Mutating a nanobody against a YybH family protein

The target was a YybH family protein from Flavobacteriaceae: MNFINGNITRIVERYTTDAKLFPNDSEIIEGFYDISKHFTMPENVKIVSHKIFPSEIKVVNENAYAYGTYEGTTLTPEGEKISWKGKYVNVWRKENGEWKVYLEIWNSIPL

The starting nanobody, numbered sequentially along the chain: QVQLQESGGGLVQAGGSLRLSCAASGNVDIKLYMGWYRQAPGKEREFVAAILMFGHIGYADSVKGRFTISRDNAKNTVYLQMNSLKPEDTAVYYCASDFRKYWGQGTQVTVSS

The predicted pose of the binder on its target:
């Protein structure tokens, strides 16, 4: 929900302090400041739909991993809706008693 | 000021391939949005493909599986690889930045049967 509403603080709070992101066609992003910069959106751009379809989630002690697909739609300032799909893998770890994303990779499905 | 320069258009036989390039200069961040659009004679400009922030990619249904958008951030350039071209793909192809605020001059693609 916060991702759709563009609340960057709530988005970054879902990641561990030492998290690493592996975006499509980009360098690895690590550290709080670079991650929050990565998720900063222009004011008139919104992700109006973002659905996640997990295929597997496995918990191993204080760690977990999951993979699946995602789809979403971005609304541009001109009112254009652009839909996209992709696949992801992430690793979760407990940090201060809360499950947070430690590693996350995603890339697009061209179909 | 932002300038977009398309290249790579031309005449090709049906079934063939072309690779379009869009070189961006000026105060533009191609990581946020770069799009390809096309306009056939007598028709409205239509969406073809876009690469967005977070690396998300969208395609028009008519080009899925045949066209691939990509970018080279070091060269500030976005590409459109067009395979299995059809006469219906004949159009002037435009690149756009900043969510269609800026447009290039266009490059002609003509697909003969």
């Amino acid at each position: 929900m916060n991702f759709i509403n563009g609340n960057i603080t709530r988005i970054v709070e879902r990641y561990t302090t030492d998290a690493k992101l592996f975006p499509n066609d980009s360098e690895i992003i690590e550290g709080f400041y670079d991650i929050s910069k990565h998720f900063t959106m222009p004011e008139n751009v919104k992700i109006v739909s973002h659905k996640i379809f997990p295929s597997e989630i496995k918990v191993v002690n204080e760690n977990a991993y999951a993979y699946g697909t995602y789809e979403g739609t971005t609304l541009t300032p001109e009112g254009e809706k652009i839909s996209w799909k992709g696949k992801y893998v992430n690793v979760w770890r407990k940090e201060n008693g809360e499950w947070k994303v430690y590693l996350e990779i995603w890339n697009s499905i061209p179909l | 000021q932002v300038q977009l320069q398309e290249s790579g258009g031309g005449l090709v036989q049906a079934g063939g391939s072309l690779r379009l390039s869009c070189a961006a200069s000026g105060n533009v961040d191609i990581k946020l949005y770069m799009g390809w659009y096309r306009q056939a004679p007598g028709k409205e400009r239509e969406f073809v493909a876009a690469i967005l922030m977070f690396g998300h990619i969208g395609y028009a249904d008519s080009v899925k599986g045949r066209f691939t958008i990509s970018r080279d951030n070091a060269k500030n350039t976005v590409y459109l690889q067009m395979n299995s071209l059809k006469p219906e793909d004949t159009a002037v192809y435009y690149c756009a930045s900043d969510f269609r605020k800026y447009w290039g001059q266009g490059t002609q693609v003509t697909v003969s049967s």

All structures and changes in binding described here were computed, not measured.

1. I57L was predicted to weaken binding. In CDR2, Ile57 had rested against the target's Ser108 and hydrogen-bonded to it through its own backbone. Leucine keeps that backbone, yet the complex could no longer be placed reliably, suggesting that isoleucine's β-branched shape mattered.

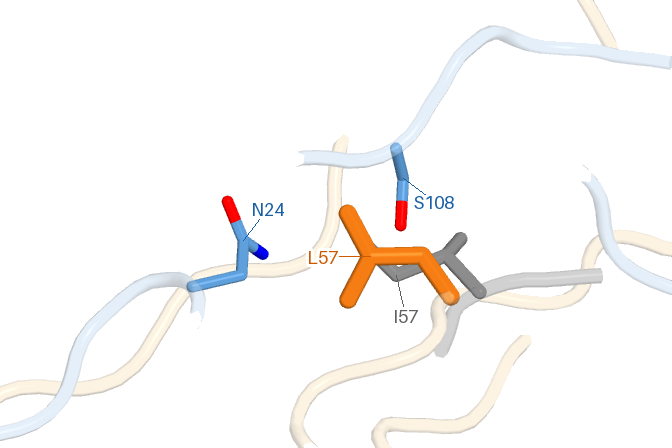
I57L beside the target's Asn24 and Ser108, with the old side chain gray, the new one orange and target residues blue. Only one of the repeated predictions is pictured each time, with dashes for its possible hydrogen bonds; the text counts only contacts that most of the models share.

2. With Y33R+L52N, computed binding went down. Tyr33 in CDR1 had only grazed the target's Glu80 and Ile82, while Leu52 in CDR2 lay against its Thr74 and Ile82. No dependable arrangement emerged. Polar replacements near Ile82 may have cost hydrophobic contact, but neither mutation was tested alone.

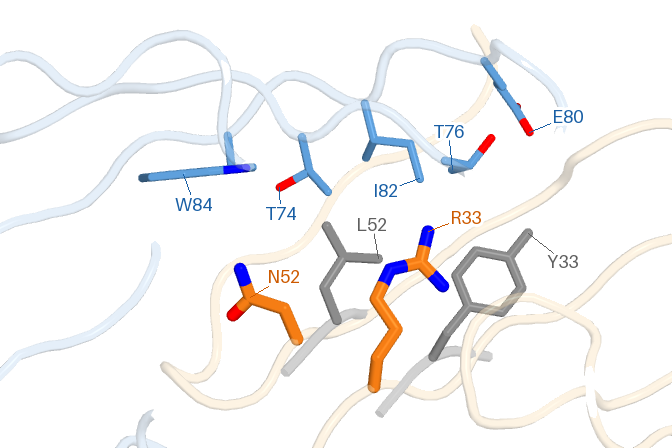
Y33R+L52N with the target's Thr74, Glu80, Ile82 and Trp84.

3. H56Y+G58N made the nanobody less likely to bind, by the model. His56 had sat against the target's aromatic Tyr70 and Trp84, and Gly58 had brushed its Ile82 and Ser83. Both CDR2 mutations added bulk, but the variant's placement was too uncertain to blame either.

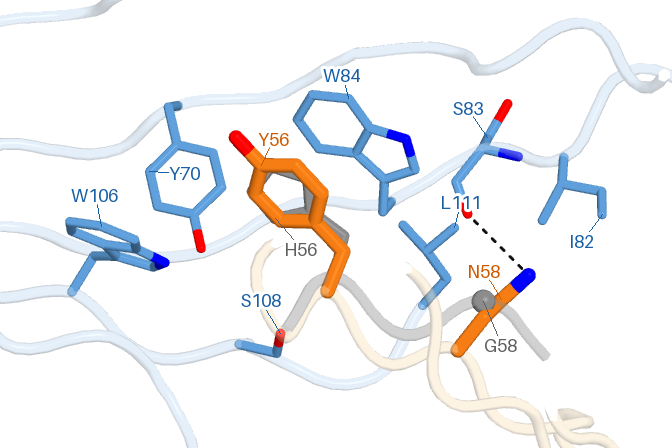
H56Y+G58N among the target's Tyr70, Ile82, Ser83 and Trp84.

4. R100Y lowered computed binding. Arg100 in CDR3 had contacted the target's Glu78 and formed a salt bridge with its Glu80. The variant had no well-defined binding mode, plausibly because neutral tyrosine could not supply the charge this acidic patch favored.

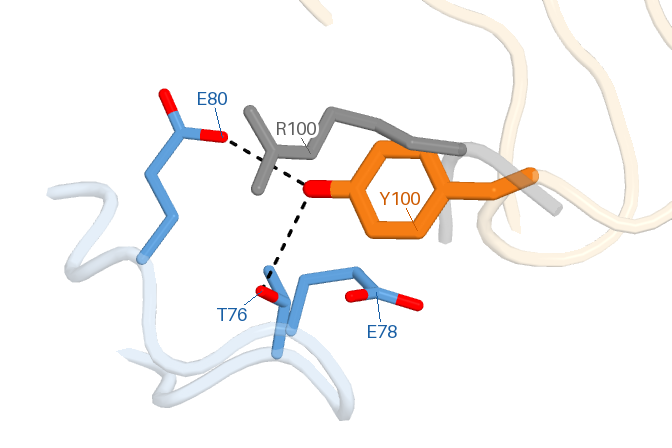
R100Y near the target's Glu78 and Glu80.

5. G58F was predicted to weaken binding. It put a rigid ring where glycine had made only glancing contact with the target's Ile82 and Ser83. The ring may have fitted poorly, though the model offered no trustworthy complex to check.

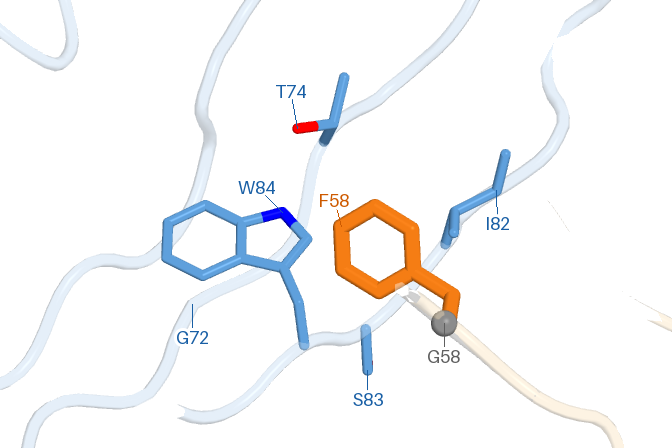
G58F laid onto the earlier design's pose, with the target's Ile82, Ser83 and Trp84.

6. F54Y left computed binding about the same, and the starting design remained the incumbent. Like Phe54, the tyrosine nestled among the target's His38, Phe39, Met41 and Ile47, with a backbone hydrogen bond to its Trp106. The added hydroxyl bonded to the Phe39 backbone, while the nanobody's framework Phe47 lost contact with the target's Ile82, perhaps offsetting any gain.

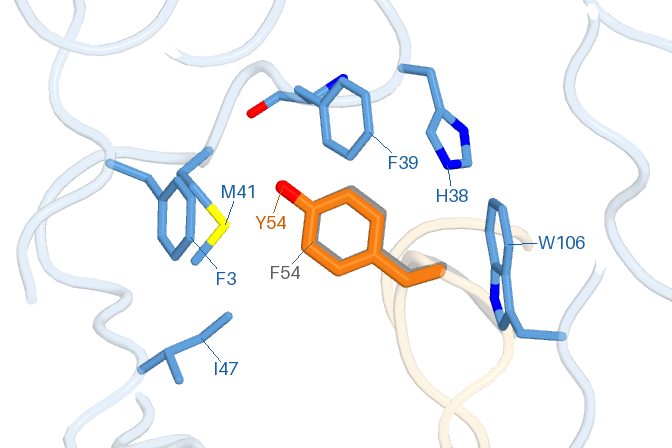
F54Y amid the target's His38, Phe39, Met41, Ile47 and Trp106.

7. Computed binding went up with Y59M+R100K, which became the incumbent. Tyr59 in CDR2 had made no consistent contact, whereas methionine reached the target's Pro110. Lys100 kept the salt bridge to Glu80 but no longer lay against the target's glutamates as arginine had, and the nanobody's Gly55 lost a backbone hydrogen bond to the target's Asn24. The new hydrophobic contact may have helped, but the mutations were not separated.

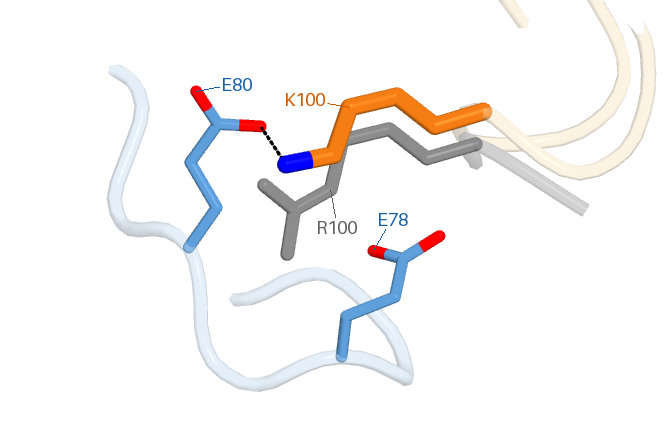
R100K with the target's Glu78 and Glu80.

8. I57K left the design far less likely to bind, by the model. Ile57 by now touched the target's Pro110 as well as Ser108, and with lysine no convincing complex was found. A long, charged chain was presumably a poor substitute at a site where even leucine had fared worse.

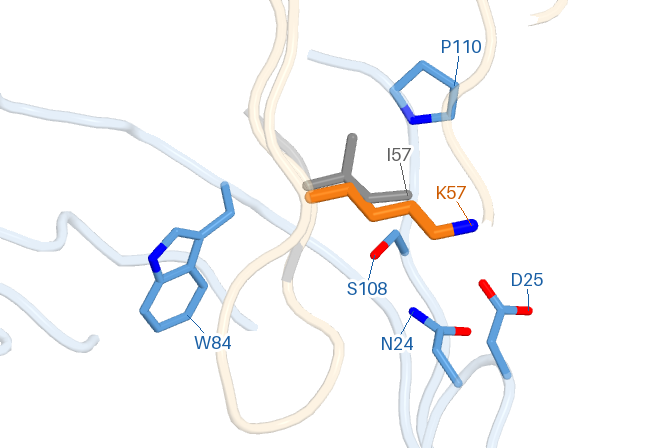
I57K near the target's Asp25, Ser108 and Pro110.

9. G55A made no appreciable difference to predicted binding and was not kept. Alanine preserved this CDR2 position's backbone hydrogen bond to the target's Ser108 and added contact with its Asn24. There was apparently room for a methyl group, but little to gain from it.

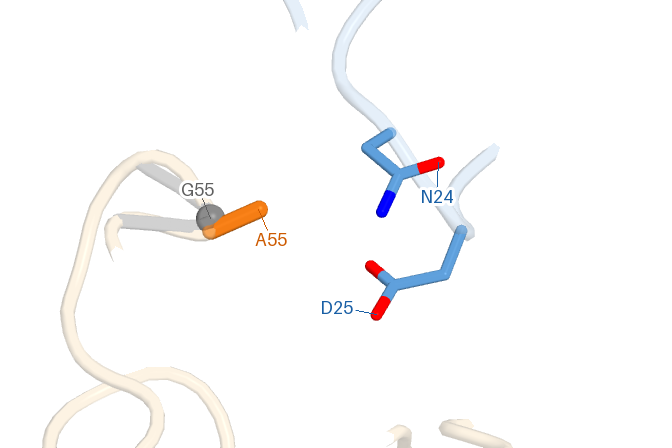
G55A next to the target's Asn24 and Asp25.

10. Under F99Y, computed binding went down. Phe99 in CDR3 had lain across the target's Val45, Thr76 and Pro77, a largely nonpolar surface. The variant could not be positioned with confidence; a hydroxyl may have been costly to bury there.

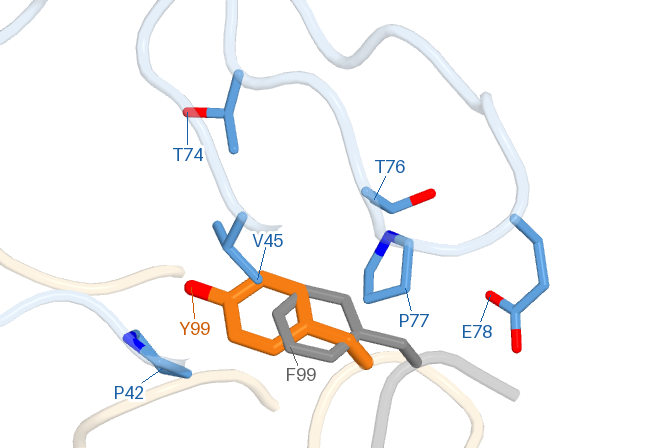
F99Y with the target's Val45, Thr76 and Pro77.

11. G55R+F99L was predicted to weaken binding sharply. Arginine replaced the glycine whose backbone bonded to the target's Ser108, and leucine removed the ring covering its Val45, Thr76 and Pro77. With no reliable complex, crowding at 55 and lost contact at 99 both remained possible causes.

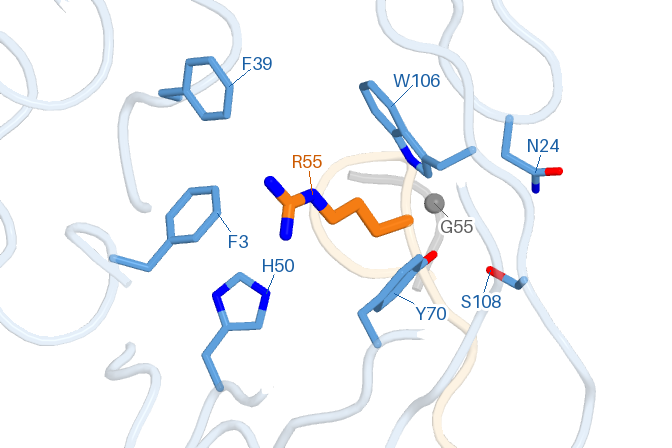
G55R among the target's Asn24, Phe39, Trp106 and Ser108.

12. G58R made the design more likely to bind, by the model, and was carried forward. Where glycine had only skimmed the surface, arginine lay along the target's Ile82 and Leu111 and hydrogen-bonded to its Ser83 backbone. The nanobody's Ile57 and Met59 gained backbone-to-backbone bonds with Leu111, and its Leu32 met the target's Val45. These gains seemingly outweighed the loss of framework Tyr37's hydrogen bond to the target's Glu80, and of contacts from Leu52 and Met53 to the target's Thr74 and Pro42, respectively.

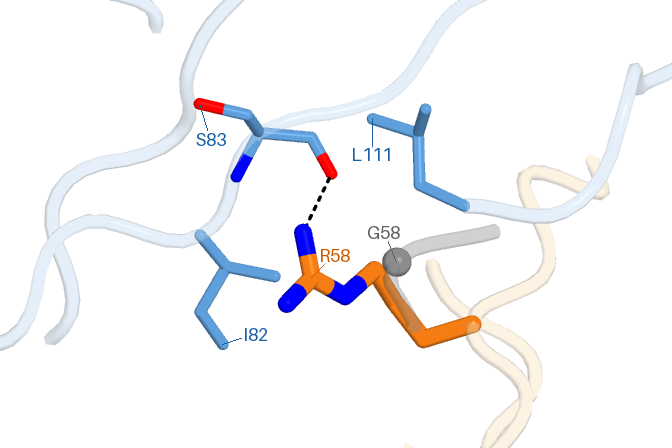
G58R with the target's Ile82, Ser83 and Leu111.

13. R58M sent computed binding steeply down, leaving no credible placement. Methionine is long and flexible too, but cannot donate the hydrogen bond arginine made to the target's Ser83 backbone. Nonpolar reach toward Ile82 and Leu111 was apparently not enough.

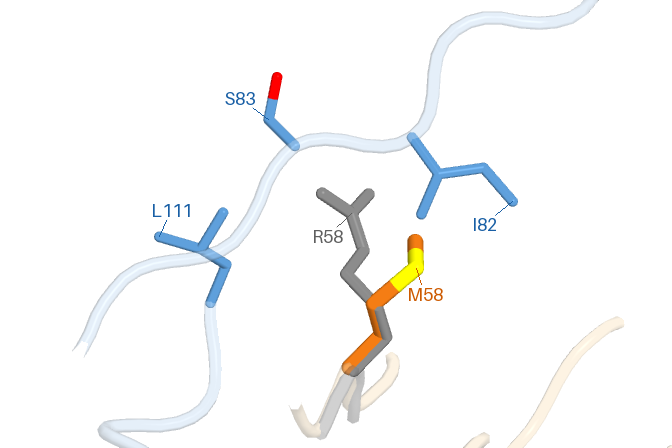
R58M beside the target's Ile82, Ser83 and Leu111.

14. F54W was predicted to strengthen binding and joined the incumbent. Tryptophan retained phenylalanine's contacts with the target's His38, Phe39, Met41 and Trp106, extended to its Phe3, Ile47 and Trp84, and hydrogen-bonded to the His38 backbone. The larger ring probably filled this hydrophobic pocket better than phenylalanine or tyrosine. Nearby, the nanobody's Met53 traded the target's Met41 for Thr74, and its Leu52 came away from Ile82.

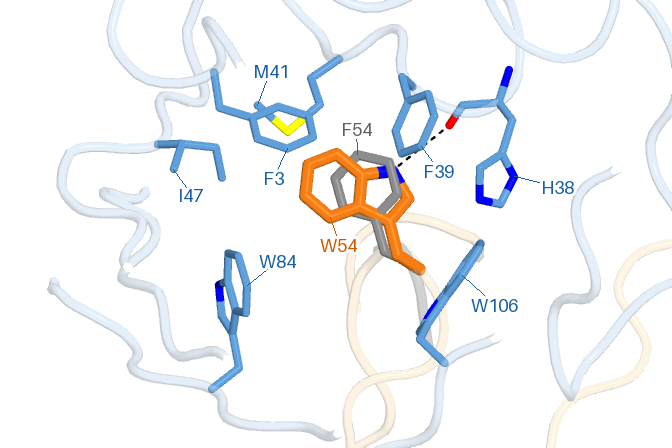
F54W among the target's Phe3, His38, Phe39, Met41, Ile47 and Trp84.

15. With Y33S+M53H, computed binding went up, and both mutations were kept. Tyr33 had been only marginally in contact with the target's Ile82, and serine made no lasting contact. Met53 had touched just the target's Thr74, whereas histidine hydrogen-bonded to it and also met Met41 and Trp84. The contacts pointed toward His53, although its effect was never isolated.

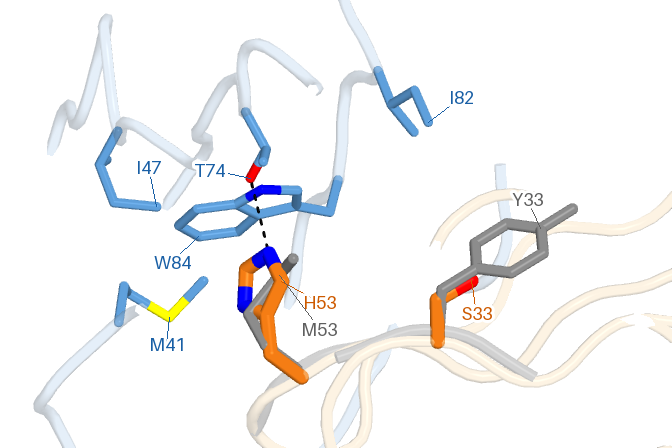
Y33S+M53H with the target's Met41, Thr74, Ile82 and Trp84.

16. R58G, a reversion, was predicted to weaken binding greatly. The hydrogen bond to the target's Ser83 vanished and contact with its Ile82 became faint. His53 and Trp54 also lost the target's Trp84, and Ile57 lost its Pro110. The nanobody's Phe47 and Leu52 returned to Ile82, and its Tyr37 bonded to Glu80 again, without compensating. Arg58 therefore seemed to help seat the whole CDR2 loop.

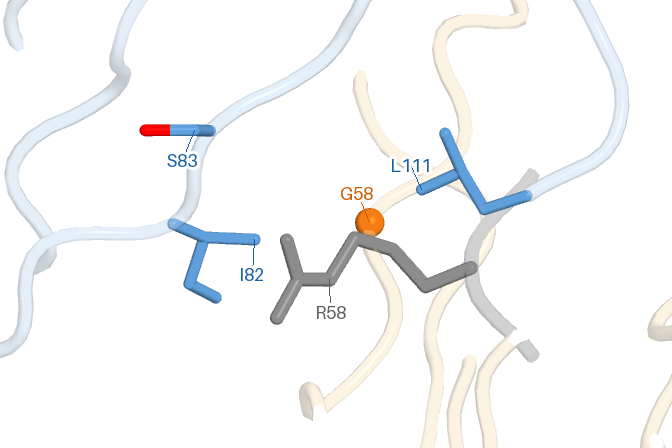
R58G with the target's Ile82, Ser83 and Leu111.

The best design was the incumbent from step 15, carrying Y33S+M53H+F54W+G58R+Y59M+R100K. By the model it was far more likely to bind than the start, although its interface was predicted with only moderate confidence.

Its sequence was: QVQLQESGGGLVQAGGSLRLSCAASGNVDIKLSMGWYRQAPGKEREFVAAILHWGHIRMADSVKGRFTISRDNAKNTVYLQMNSLKPEDTAVYYCASDFKKYWGQGTQVTVSS

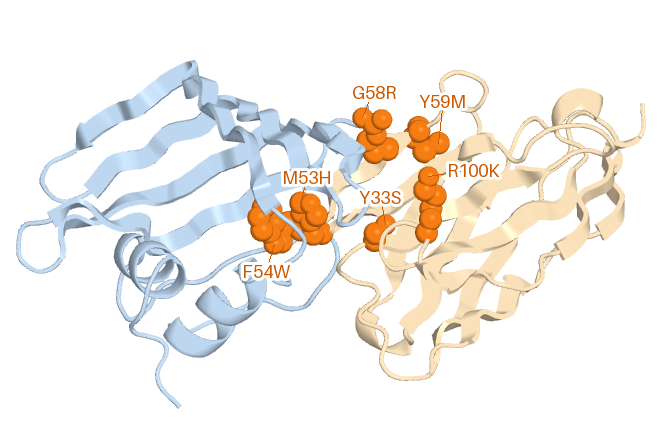
The final complex, with the target pale blue, the nanobody pale orange and side chains that differ from the start as orange spheres.

The predictions favored an interface carried mainly by CDR2. Position 54 did best with tryptophan, a large ring with a hydrogen-bond donor, in the pocket lined by the target's His38, Phe39, Met41, Ile47 and Trp84. Position 58 favored arginine, whose long stem covered the target's Ile82 while its polar tip could bond to the Ser83 backbone. Isoleucine suited 57, against the target's Ser108 and Pro110, with the backbones of 57 and 59 bonding to its Leu111. Histidines at 53 and 56 combined ring contact with hydrogen bonds to the target's Thr74 and Tyr70, though neither was tested alone.

In CDR3, the predictions favored phenylalanine at 99, over the target's Val45 and Thr76, and a positive charge at 100 for its Glu80. Framework Arg71, never varied, kept a salt bridge to the target's Asp25. The model argued against leucine or lysine at 57, glycine, methionine or phenylalanine at 58, and tyrosine at 99 or 100. Position 55 tolerated alanine, and keeping it small looked safest, although arginine there was tried only alongside another mutation.